The binder covers a surface of cystatin-B, a cysteine protease inhibitor, here from the fish group Neopterygii. This surface is formed by a stretch of β-sheet, the loops around it and the start of a helix. The binder is an 85-residue miniprotein. All structures and binding outcomes here are computed predictions, with no affinity measurements behind them.

Target sequence: MSMMCGGISAPLDADEDIQKMCDNVKPHAEEKAGKKYDVFTAKTYTTQIVSGTNYFIKIHVGGDDHVHLRVYKKLPCHGGGLELSGMQHSKSLQDPIAYF

Starting binder, the first running best: QDEPLDYETLHEILAEYAEITEIRKEGDAYVVRARLFRRLKSGRIIRIRVRVRSKGSRLEAIEKVVMKLYIRAAKKLGLPPHPHQ

Backbone model:
């Protein structure tokens, strides 16, 4: 059994601020996926403390299909900004948001 | 012997040992607590706890507590001034 990493929060319901974060990285997510998303609705997320914050976000993309994004938000002392650093496809609503 | 920690190492220490311990709404504000617990090879225990109360969004409160913990951890571990100040 793997050791539990610190910093991973319990899941939180998405809010307007998380949706704005997702909309910011949406073009990069579409590039990685090779398609455009007409539906791109954040559902839940977890957080991990690093030098900044990793957000692991469940996004509804239409039908019963979801993707999970890893978005790194940099501290101001690192120039700020957002980085889409990972993406998982073909997730369901019920798939847990796992560390990746 | 004189191998200073660097900020890349701090990133990994935070990822492994830091955690948010509480997020709650209190009236019109969010209260967020976080800690870093680190056992050094010498046996010394480093324990840092931080708390913020923020009338902004939950996301803003999370980011404030993360910055506060980062700054205190860097100071506690003796890291040089951050290049981006």

## Variant 1: Arg58Pro

Arg58Pro, in the binder's second helix, is predicted to weaken binding. Arginine lies against target Leu12, forms a salt bridge with Asp15 and hydrogen-bonds to Tyr45 and the Asp13 backbone. Proline has neither the reach nor the donors for these bonds and only grazes the site.

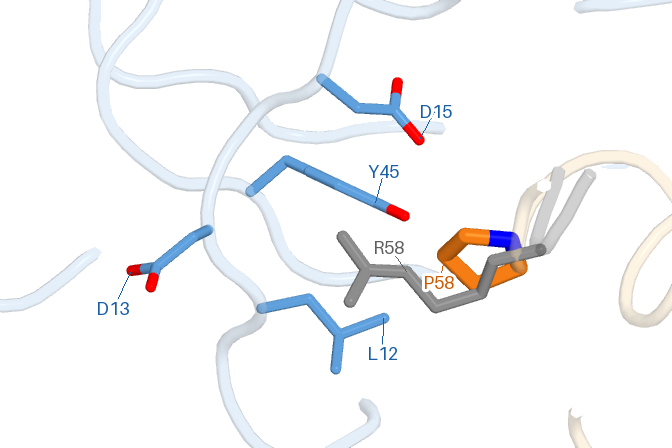
Arg58Pro beside target Leu12, Asp13, Asp15 and Tyr45, with the old side chain gray, the new one orange and target residues blue. In every panel, a dashed line is a polar contact in that particular model; the text goes by what most predictions agree on, which may be fewer bonds.

## Variant 2: Leu10Phe, Glu16Asp, Ala18Met

With Leu10Phe, Glu16Asp and Ala18Met, the design is far less likely to bind, by the model, which finds no reliable placement for it. Binder Leu10 and Glu16, in the first helix, hardly reach the target, while Ala18, in the following loop, rests on target Ile49. Methionine may crowd that contact, though its effect is not isolated.

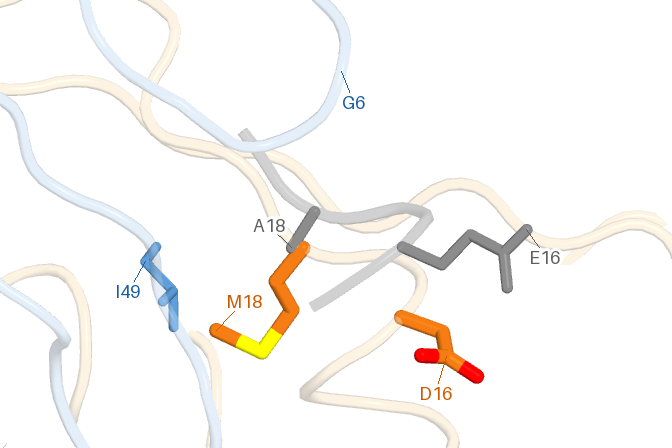
Ala18Met and Glu16Asp near target Gly6 and Ile49.

## Variant 3: Val66Trp

The modelled interface deteriorates with Val66Trp, in the second helix. Valine fits against target Ile49 and Gly52. Tryptophan keeps Ile49 and hydrogen-bonds to Thr47, but binder Ala18 and Ile20 lose Ile49, suggesting that the large ring displaces its neighbors.

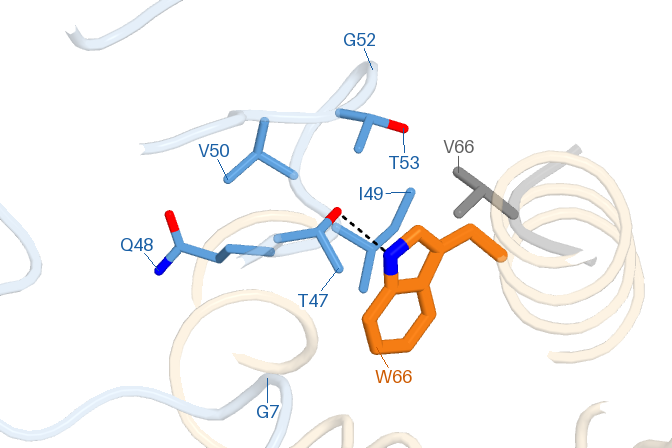
Val66Trp among target Thr47, Ile49 and Gly52.

## Variant 4: Leu14Ile, Ala15Lys, Met67Glu

Together, Leu14Ile, Ala15Lys and Met67Glu are expected to hurt binding. In the first helix, Ile14 retains target Ile49 and Val50, and Lys15 gains a contact with Val50. In the second, Glu67 still meets target Leu75 and Pro76. Placing charges against these nonpolar groups may be costly, but no single substitution can be blamed.

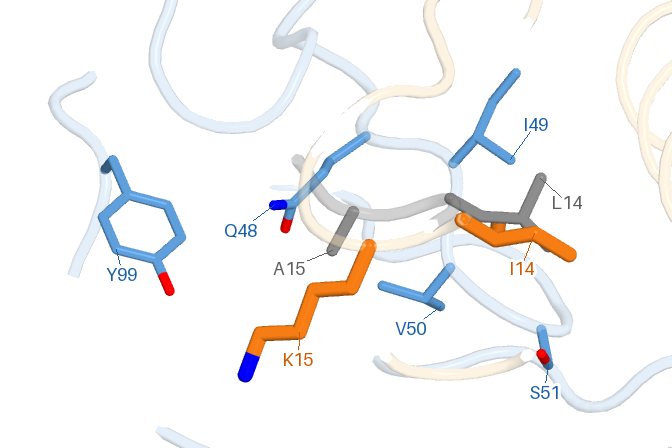
Ala15Lys and Leu14Ile beside target Ile49 and Val50.

## Variant 5: Leu59Gln

Leu59Gln is predicted to weaken binding sharply, leaving no dependable pose. Leucine, early in the second helix, sits against target Asp17, Met21 and Tyr55. A polar amide probably suits this largely hydrophobic patch poorly.

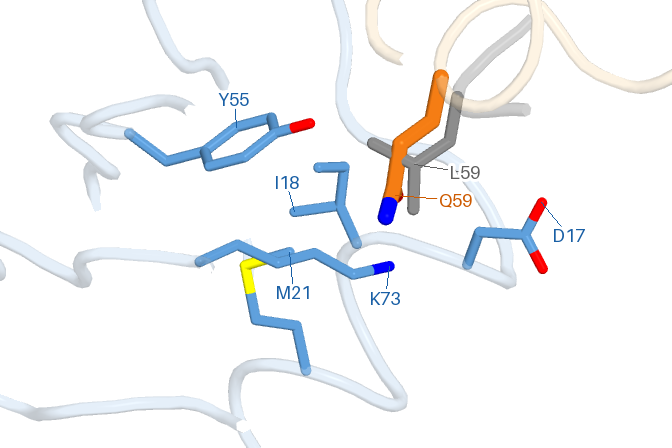
Leu59Gln near target Asp17, Met21 and Tyr55.

## Variant 6: Leu14Trp, Ala15Phe, Glu16Asn

A binder carrying Leu14Trp, Ala15Phe and Glu16Asn in its first helix is much less likely to bind, and the model cannot settle on a complex. Leu14 had covered target Ile49 and Val50, with Ala15 just alongside. Two aromatic rings may be too bulky here.

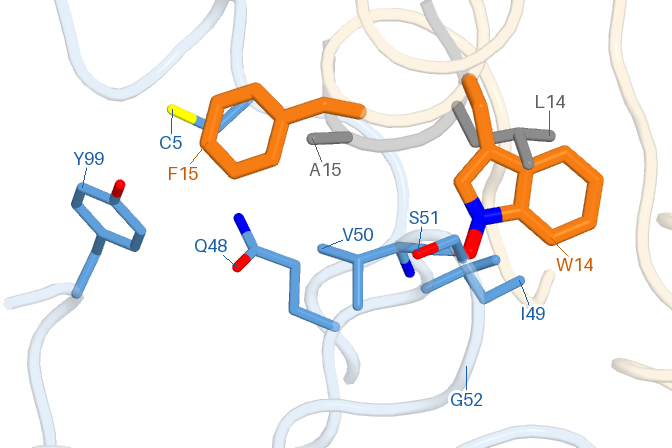
Ala15Phe and Leu14Trp beside target Gln48, Ile49 and Val50.

## Variant 7: Ile62Phe

Ile62Phe, in the second helix, is predicted to strengthen binding. Isoleucine only skims the target's sheet, whereas phenylalanine lies on Thr47 and Thr53, apparently filling spare room. Binder Pro81 also gains a backbone hydrogen bond to target His78. This variant becomes the running best.

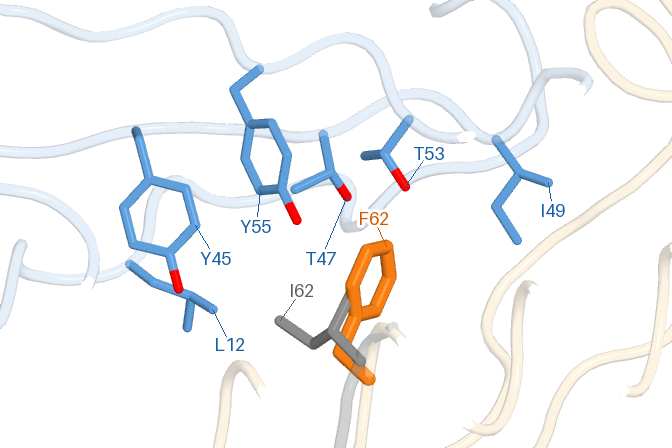
Ile62Phe over target Tyr45, Thr47, Thr53 and Tyr55.

## Variant 8: Glu19Met

With Glu19Met, in the first strand, the design is predicted to bind more weakly. Neither side chain does more than brush target Ile49, so local contacts do not explain the result. The distant bond from binder Pro81 to target His78 disappears.

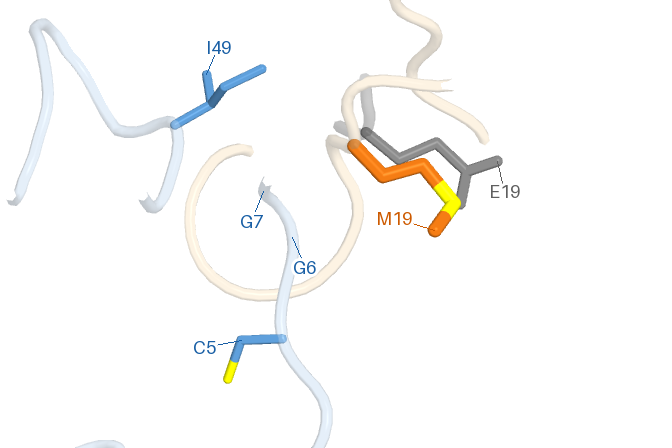
Glu19Met near target Gly7 and Ile49.

## Variant 9: Arg58Pro

Arg58Pro, now alongside Phe62, is expected to hurt binding badly. Arginine's contact with target Leu12 and its bond to the Asp13 backbone are lost. Binder Phe62 picks up Leu12 and Tyr45, but His11 and Leu14 both lose target Val50, suggesting that the whole binder shifts.

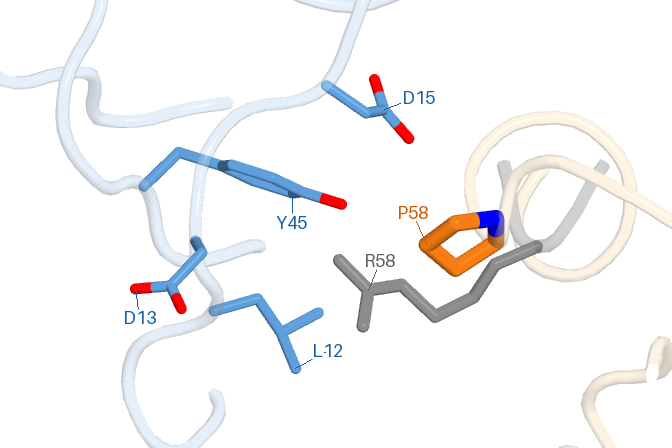
Arg58Pro beside target Leu12, Asp13, Asp15 and Tyr45.

## Variant 10: Ala15Trp, Glu63Trp, Tyr70Asn

Combining Ala15Trp, Glu63Trp and Tyr70Asn makes binding far less likely, by the model, with no trustworthy pose. Binder Ala15 had a backbone hydrogen bond to target Ile49. In the second helix, Glu63 had bonded to target Tyr55 and Lys73, and Tyr70 had covered the loop from Leu75 to His78. Disturbing any of these sites could be responsible.

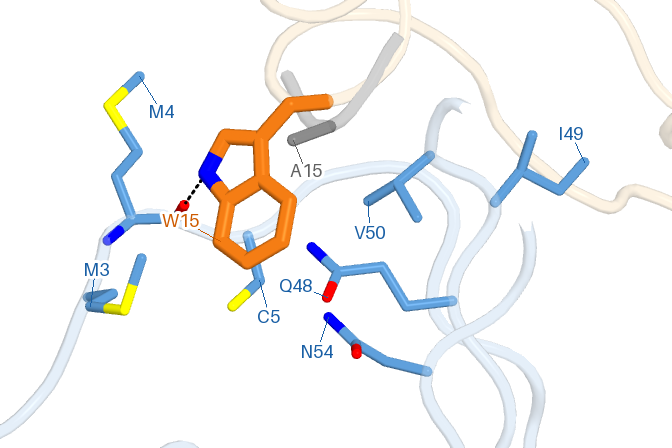
Ala15Trp beside target Gln48, Ile49 and Val50.

## Variant 11: Glu63His, Met67Ala, Tyr70Phe

The modelled interface deteriorates greatly under Glu63His, Met67Ala and Tyr70Phe. Binder His63 still hydrogen-bonds to target Tyr55 but loses the Lys73 salt bridge. Ala67 gives up methionine's packing on Leu75 and Cys77. Phe70 keeps the ring contacts but, lacking a hydroxyl, loses the bond to target His78. Each loss plausibly contributes.

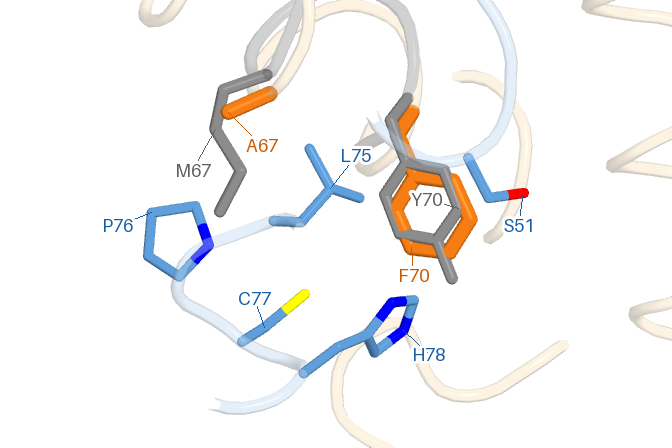
Tyr70Phe and Met67Ala against target Leu75, Cys77 and His78.

## Variant 12: Leu14Glu, Glu19Arg, Ile20Thr

Leu14Glu, Glu19Arg and Ile20Thr are predicted to weaken binding severely, and no convincing complex emerges. Binder Leu14 and Ile20, the latter in the first strand, both covered target Ile49, which Glu19 scarcely reached. Making that cover polar is a likely cause.

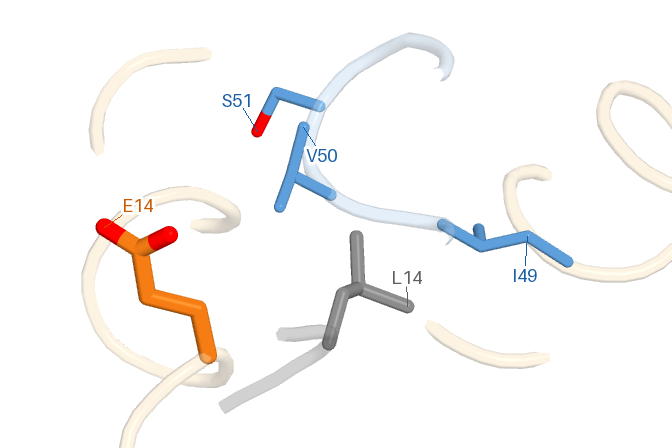
Leu14Glu beside target Ile49, Val50 and Ser51.

## Variant 13: Ala18Tyr

Ala18Tyr alone is expected to hurt greatly, leaving the binder's placement uncertain. Alanine's methyl group rests on target Ile49, and there is probably no room for a ring. Crowding would also fit the result with methionine in variant 2.

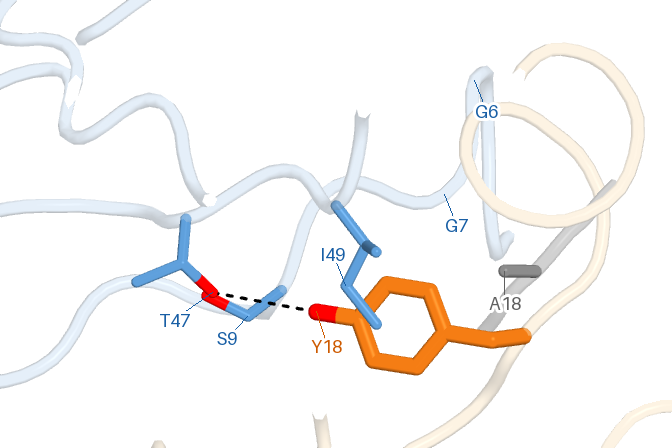
Ala18Tyr near target Gly6, Gly7 and Ile49.

## Variant 14: Glu63Trp

With only Glu63Trp, the design is far less likely to bind, by the model, and has no reliable pose. Glutamate pairs with target Lys73 and hydrogen-bonds to Tyr55. Tryptophan removes the charge and adds bulk, which could alone account for variant 10.

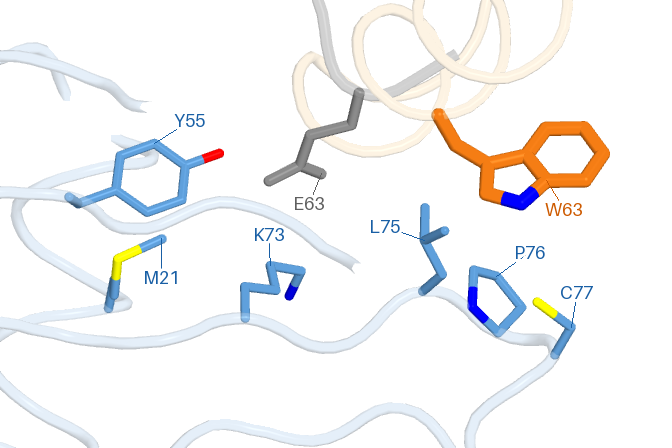
Glu63Trp beside target Tyr55 and Lys73.

## Variant 15: Ala18Glu, Phe62Leu, Pro81Leu

Ala18Glu, Phe62Leu and Pro81Leu together are predicted to weaken binding drastically, with no credible complex. They put a larger, charged group by target Ile49, remove the ring from Thr47 and Thr53, and alter the binder loop that bonds to His78. Their effects cannot be separated, though enlarging Ala18 again accompanies a lost pose.

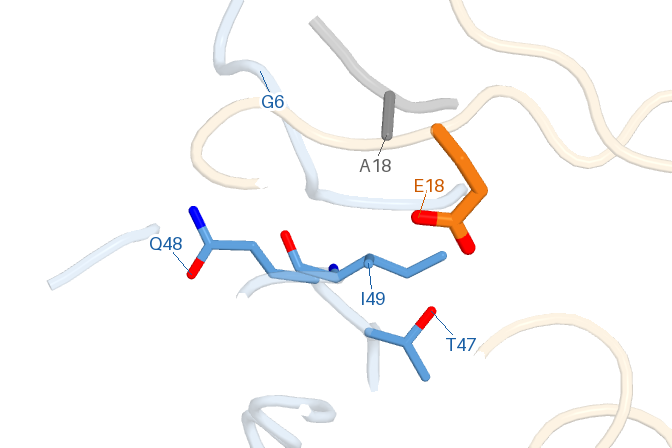
Ala18Glu near target Thr47, Gln48 and Ile49.

## Variant 16: Ile20Trp, Leu59Phe, His82Asn

The modelled interface improves with Ile20Trp, Leu59Phe and His82Asn. Binder Trp20 keeps target Ile49, adds Ser9 and Thr47, and hydrogen-bonds to the Thr47 backbone. Phe59 retains leucine's contacts with Asp17, Ile18 and Tyr55 and extends to Lys73. Asn82, in the binder's tail, touches target Cys77 as histidine did. The broader aromatic contacts may explain the gain, but no substitution is isolated. All three are carried forward.

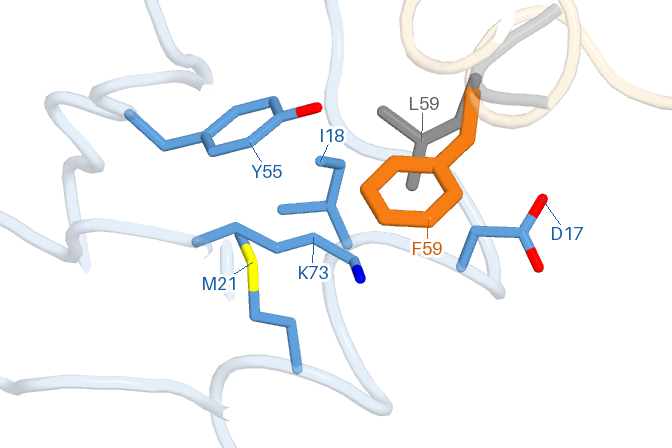
Leu59Phe among target Asp17, Ile18, Tyr55 and Lys73.

## The resulting design

Variant 16 is the overall best, carrying Ile20Trp, Leu59Phe, Ile62Phe and His82Asn. It is predicted to bind much more tightly than the start, with a confidently modelled interface.

Final sequence: QDEPLDYETLHEILAEYAEWTEIRKEGDAYVVRARLFRRLKSGRIIRIRVRVRSKGSRFEAFEKVVMKLYIRAAKKLGLPPNPHQ

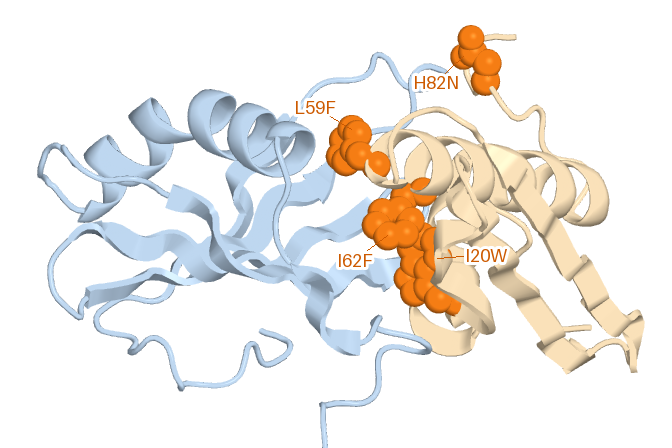
The final complex, with the target pale blue, the binder pale orange and side chains that differ from the start as orange spheres.

## What this target wants

The predictions favor nonpolar cover around target Ile49 and Val50, supplied by binder Leu14, Ala18, Trp20, Val66 and Leu69. Size matters: position 18 is best kept small, and valine is preferred to tryptophan at 66. Aromatic rings suit places with apparent room, most clearly Phe62 over target Thr47. Trp20 and Phe59 are supported only as part of a group.

The model also favors Arg58 facing target Asp13, Asp15 and Tyr45, and Glu63 facing Lys73 and Tyr55. Binder Met67 and Tyr70 cover the target loop from Leu75 to His78, though the case for keeping them rests on combined substitutions.

The predictions argue against proline at binder position 58, glutamine at 59, methionine at 19, and large rings at 18, 63 or 66. Less certainly, they disfavor bulk or charge at 14 and 15.